Q: The target is an Lrp/AsnC family transcriptional regulator: MVKMVVAYILMVVEPGSENKVAAQLLKKSEVKDVAVVYGEYDIICKVEVDSMEALQNFVIGLRKRNKAIRRTTTMIAVR

The starting design is a 94-residue minibinder: MEEKLIEEFEELLKEVKELLKKHGKGEDERRVKAMARFFEEFLELIKSGKLIIIEMDDDDDGEEIKIEELSGRIIQFFIRQAQRLLRLLEREER

Here is the predicted structure of the unmutated complex.
Amino acid sequence: MVKMVVAYILMVVEPGSENKVAAQLLKKSEVKDVAVVYGEYDIICKVEVDSMEALQNFVIGLRKRNKAIRRTTTMIAVR
Amino acid sequence: MEEKLIEEFEELLKEVKELLKKHGKGEDERRVKAMARFFEEFLELIKSGKLIIIEMDDDDDGEEIKIEELSGRIIQFFIRQAQRLLRLLEREER
Repeated sequence: MVKMVVAYILMVVEPGSENKVAAQLLKKSEVKDVAVVYGEYDIICKVEVDSMEALQNFVIGLRKRNKAIRRTTTMIAVR
Repeated sequence: MEEKLIEEFEELLKEVKELLKKHGKGEDERRVKAMARFFEEFLELIKSGKLIIIEMDDDDDGEEIKIEELSGRIIQFFIRQAQRLLRLLEREER
């Protein structure tokens, strides 16, 4: 039985890029929800993937594709 | 210690949700609703002990993953966001 890994990626992005980054995130099938937020982080992104390795690869790939992303903190739901 | 922070977050989120029922307008409301949606999910995960934090720093290529247990820093971030949302909503009520 395969359990999906649910994670929430908190992102700091370059000022002014929030909507552009959020729109790009929504194009990815792994991304289930995106919100532009206030404070120390600018974007919260909910993703579902089928392994911890897939999560790591997704985050690494995301940052490589989006140079506007300055920092990420990933919170993982353990089921 | 983290239990006290979790209770504070829960109380703040309840207040945010109550004020959201009364507010219906503006760009700030859309952002507040989105944040409240995420905060409800976070609260439930935090209370169940099913949230693990991994940090990736912009000083790195994002290829390093550190696993930490739930930390007070993240809970305090959520508390600060909830407080900010309350202040925004209270200003509109006046």

Where do they meet?

A: Binder strand 1 pairs with the target's strand at T74 and I76. Helix 2 crosses the target's sheet over Y8, I44 and M75, and helix 3 meets its Y38 to Y41 loop. All structures and outcomes here are model predictions, untested by experiment.

Q: The first trial edits the binder with M35I/F38L/M56F. M35 touches target V37 and Y38, F38 covers the sheet around Y8 and I44, and loop residue M56 meets target V59 and T72. What happens?

A: Predicted binding is essentially unchanged, so the start remains the parent sequence. I35 loses its loop contacts, L38 keeps Y8 and I44, and F56 reaches target L55, Q56 and T74. Gains may offset losses.

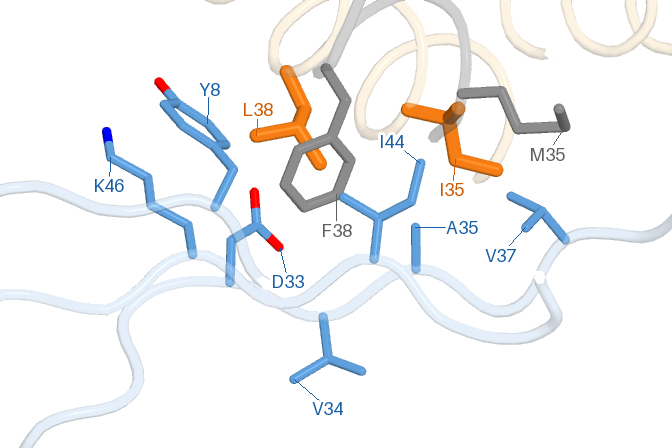
F38L and M35I near target Y8, V37 and I44, with old side chains gray, new ones orange and target residues blue. Dashes in these pictures mark polar contacts in a single prediction; the text counts only contacts that most of the models share.

Q: And D28N/I52W/I74R? D28 hydrogen-bonds to target Y38, I52 pairs with target I76 and touches V78, and I74 grazes target M75.

A: Again, predicted binding holds level. N28 and W52 preserve those contacts, and R74 makes no lasting one. Strand pairing uses the backbone, which may explain the tolerance for tryptophan.

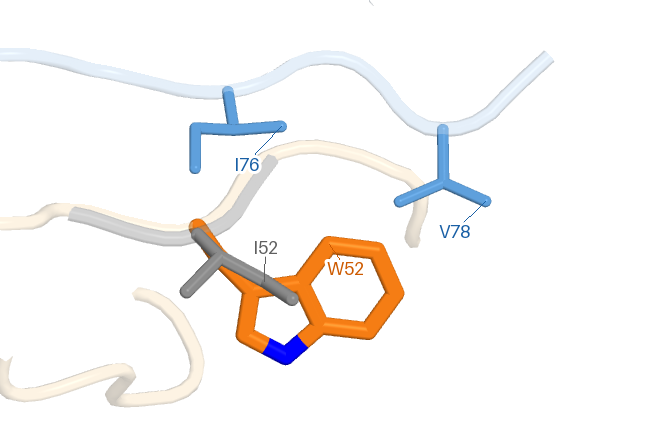
I52W beside target I76 and V78.

Q: What about I52L/I54V/D59I? Both isoleucines pair with the target strand, while loop residue D59 has no stable partner.

A: These edits are predicted to boost binding and enter the parent sequence. Pairing persists, I59 brushes target R63, and binder M56 gains target L55, Q56 and T74. The loop may settle more snugly, though no single edit can be credited.

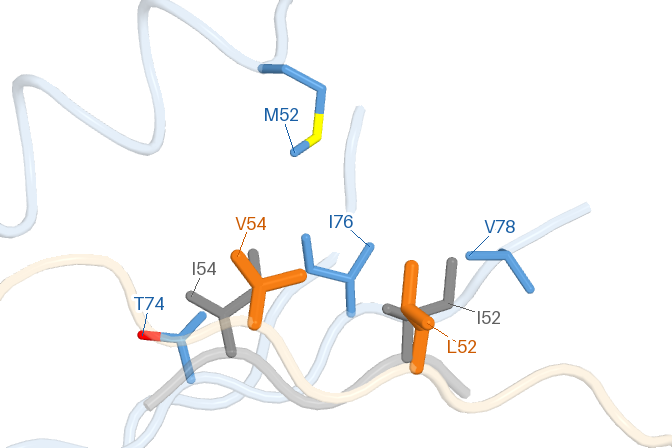
I52L and I54V with target M52, T74, I76 and V78.

Q: Next is R31K/D57E/Q83R. R31 rests on target V36 and Y38, D57 salt-bridges to target R63, and Q83 is clear of the target.

A: Predicted binding is about the same, and the parent sequence stays. K31 keeps both contacts, while E57 and R83 have none, suggesting the R63 bridge is dispensable.

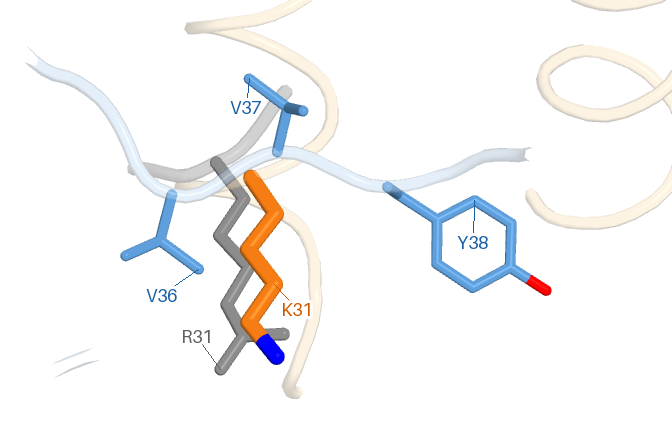
R31K near target V36, V37 and Y38.

Q: How does F42H/D57A/Q81T fare? F42 sits on target Y8, I44 and M75, D57 meets R63, and Q81 hydrogen-bonds to the target's E40 backbone.

A: It is far less likely to bind, by the model, which cannot place it reliably. Polar histidine may suit that hydrophobic patch poorly, but the other edits could contribute.

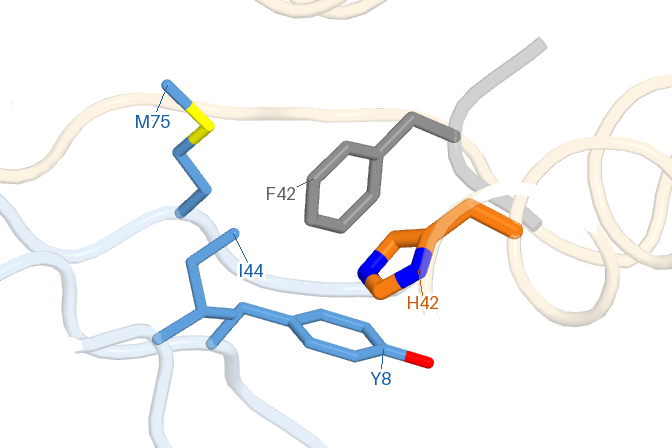
F42H with target Y8, I44 and M75.

Q: Take R31Y/E41F/D57P. R31 touches target V36 and Y38, D57 meets R63, and E41 hydrogen-bonds to target Y8 and salt-bridges to K46.

A: Predicted binding is reduced. Y31 only skims the target, and P57 keeps just a backbone bond. F41 touches target V6 and Y8 but cannot form either polar link, and binder F42 loses Y8 and I44.

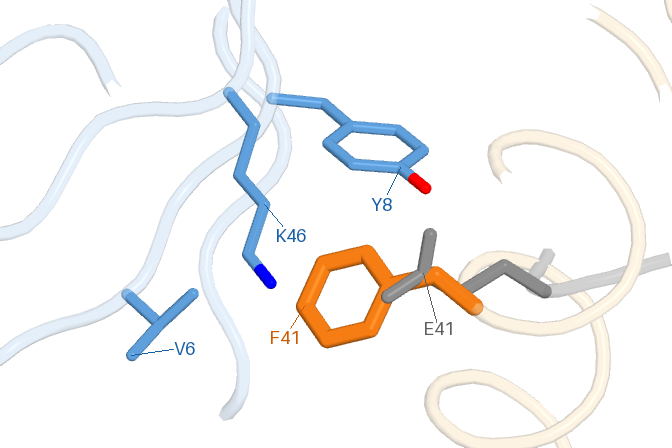
E41F among target V6, Y8 and K46.

Q: And R31K/E41F/L51Y, where L51 lies against target M75?

A: This set is also predicted to diminish binding. Y51 keeps M75, K31 loses contact, and binder F42 again leaves Y8 and I44. The shared E41F is the likeliest cause, perhaps by removing polar links and crowding its neighbor.

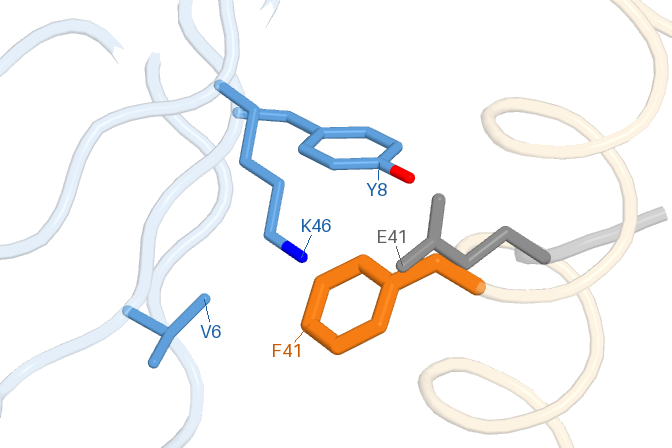
E41F with target V6, Y8 and K46.

Q: What follows from F38E/L45T/R80Y? F38 covers target Y8, D33, A35 and I44, L45 touches Y8 and A77, and R80 salt-bridges to target E40.

A: Predicted binding drops. E38 reaches target K46 but sits near the like-charged D33, T45 loses Y8, and Y80 moves to target Y38 and G39. Repulsion and lost hydrophobic cover probably outweigh the new bridge.

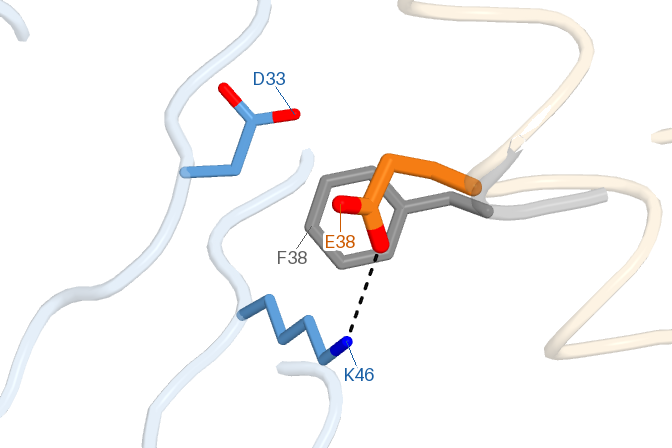
F38E near target D33 and K46, with the old binder overlaid on the new pose.

Q: Now R37K/D57S/L85F. R37 salt-bridges to target D33, D57 to R63, and L85 touches target Y38.

A: By the model, this variant is less likely to bind. K37 and F85 keep their partners. S57 loses R63, but so does the tolerated E57, so the contacts leave the result unexplained.

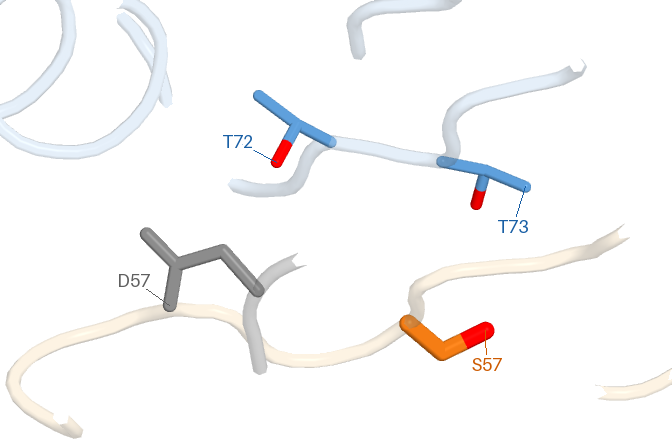
D57S near target T72 and T73, with the old binder overlaid on the new pose.

Q: What of E41S/F42Y/I53V? E41 holds target Y8 and K46, F42 covers Y8, I44 and M75, and I53 grazes target T73 to M75.

A: Predicted binding is reduced, with no dependable placement of the binder. Serine lacks the charge to pair with K46, and tyrosine may bury a hydroxyl in a hydrophobic patch.

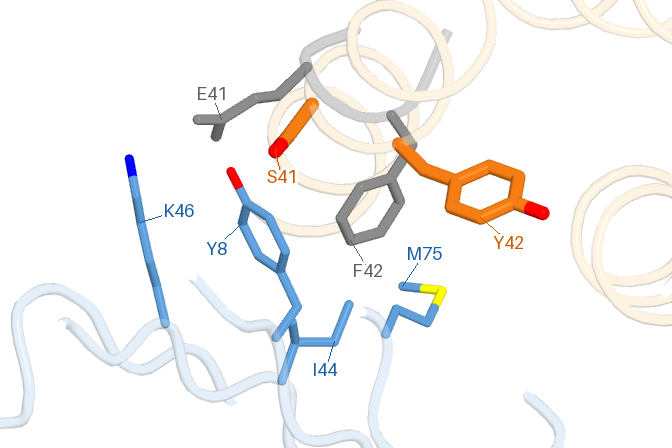
F42Y and E41S overlaid on the earlier pose, with target Y8, I44, K46 and M75.

Q: Consider M35Y/L45W/Q81F. M35 touches target V37 and Y38, L45 touches Y8 and A77, and Q81 bonds to the target's E40 backbone.

A: The edits are predicted to diminish binding. Y35 and W45 add hydrogen bonds, but F81 gives one up and binder F42 loses target I44. The larger rings may disturb the fit.

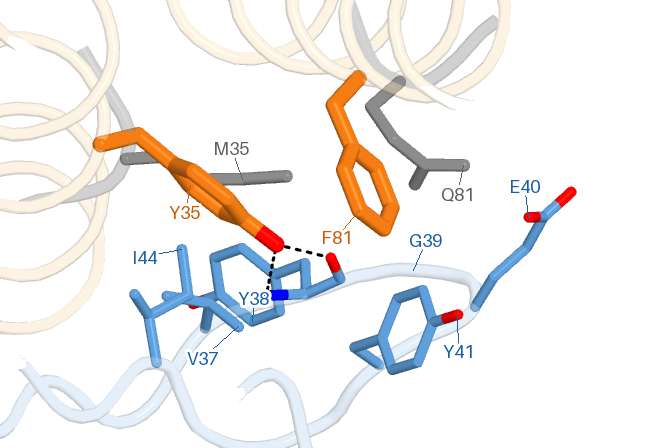
M35Y and Q81F along target V37 to Y41 and I44.

Q: And F38A/L51I/D57E? F38 covers the target sheet, L51 touches M75, and D57 meets R63.

A: Predicted binding falls sharply, and the pose is uncertain. D57E is tolerated earlier and L51I is conservative, so suspicion falls on alanine leaving target Y8 and I44 poorly covered.

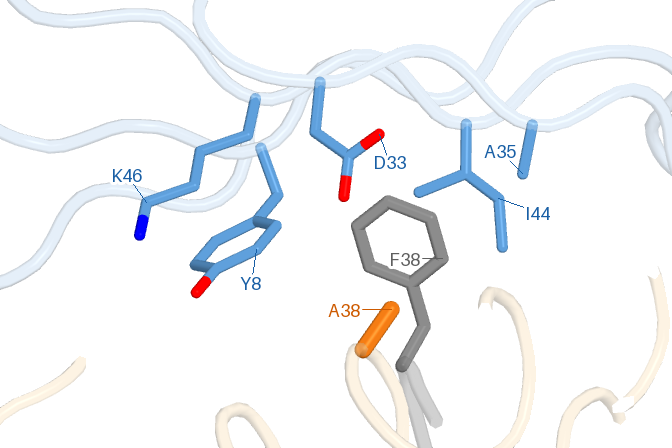
F38A with target Y8, D33, A35, I44 and K46.

Q: How about M35T/A36F/Q83R? M35 rests on target V37 and Y38, while A36 and Q83 have no lasting target contact.

A: Predicted binding is greatly improved, making this the parent sequence. T35 hydrogen-bonds to the target's Y38 backbone, and binder Q81 gains a bond to E40. Y35 also makes that backbone bond, so threonine's compactness may matter. F36 and R83 stay off the target but could help indirectly.

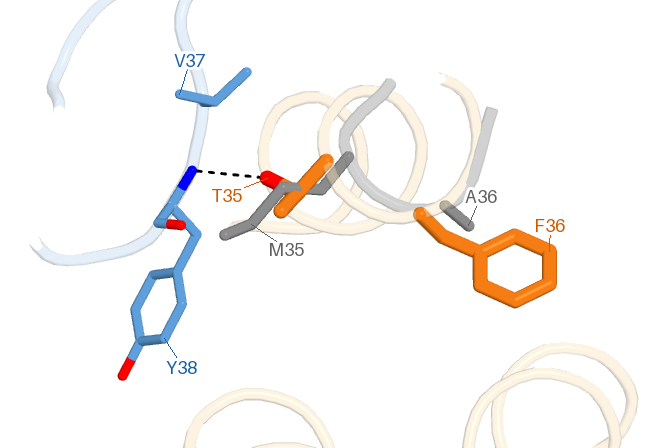
M35T and A36F near target V37 and Y38.

Q: Then S48A/I53L/R80E? I53 touches target M75, while S48 and, in this parent sequence, R80 make no stable contact.

A: The variant is more likely to bind, by the model, and becomes the parent sequence. A48 and E80 stay clear, L53 only brushes the target strand, and binder I67 gains target I76. These contacts explain little of the gain.

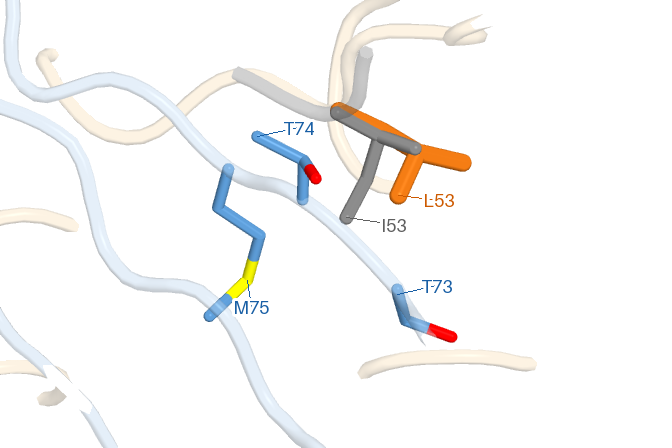
I53L beside target T73, T74 and M75.

Q: What about F42W/D58A/R84H? F42 covers target Y8, I44 and M75, while D58 and R84 now salt-bridge to target R63 and E40, respectively.

A: Predicted binding declines. W42 keeps its partners and adds target L10, A58 loses contact, and H84 shifts to Y38. The lost bridges or tryptophan's bulk could be responsible.

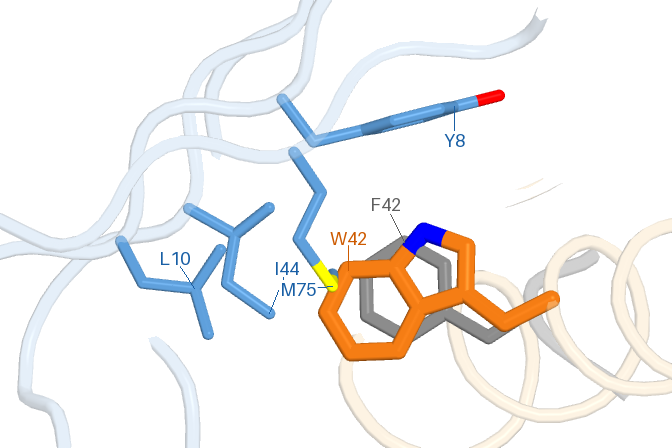
F42W among target Y8, L10, I44 and M75.

Q: And L52I/F77N/Q81K? L52 pairs with target I76, F77 lies on target E40 and Y41, and Q81 bonds to the E40 backbone.

A: They are predicted to diminish binding substantially. I52 keeps the pairing and K81 salt-bridges to E40, but N77 loses contact. Removing the aromatic ring from the target loop is a plausible cause.

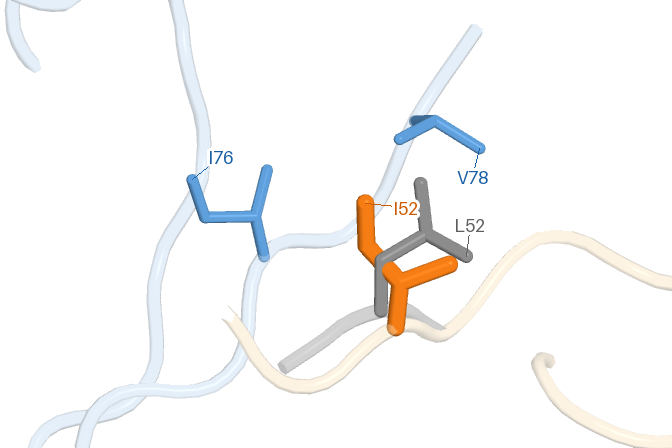
L52I beside target I76 and V78.

Q: Which design comes out best?

A: The one carrying I52L/I54V/D59I, M35T/A36F/Q83R and S48A/I53L/R80E: MEEKLIEEFEELLKEVKELLKKHGKGEDERRVKATFRFFEEFLELIKAGKLLLVEMDDIDDGEEIKIEELSGRIIQFFIEQARRLLRLLEREER

Its predicted binding is far above the start's, and the model is confident in its interface.

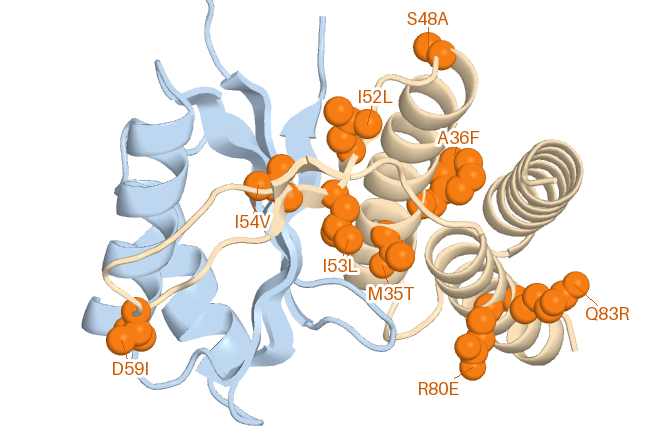
The final complex, with the target pale blue, the binder pale orange and changed side chains as orange spheres.

Q: What does this target want from a binder?

A: The predictions favor hydrophobic cover over target Y8, I44 and M75, from binder F42, L45 and F38, where leucine also seems acceptable. Binder E41 supplies an acid for target Y8 and K46, and R37 a positive charge for D33. Binder positions 52 and 54 pair with the target strand through their backbones and carry hydrophobic side chains. At the target's Y38 to Y41 loop, the model favors a small hydrogen-bonding residue at binder 35, an aromatic at 77 and glutamine at 81.

The predictions argue against alanine or glutamate at binder 38, replacing E41 or F42, and a small polar residue at 77. Because every trial combines edits, each of these preferences is an inference.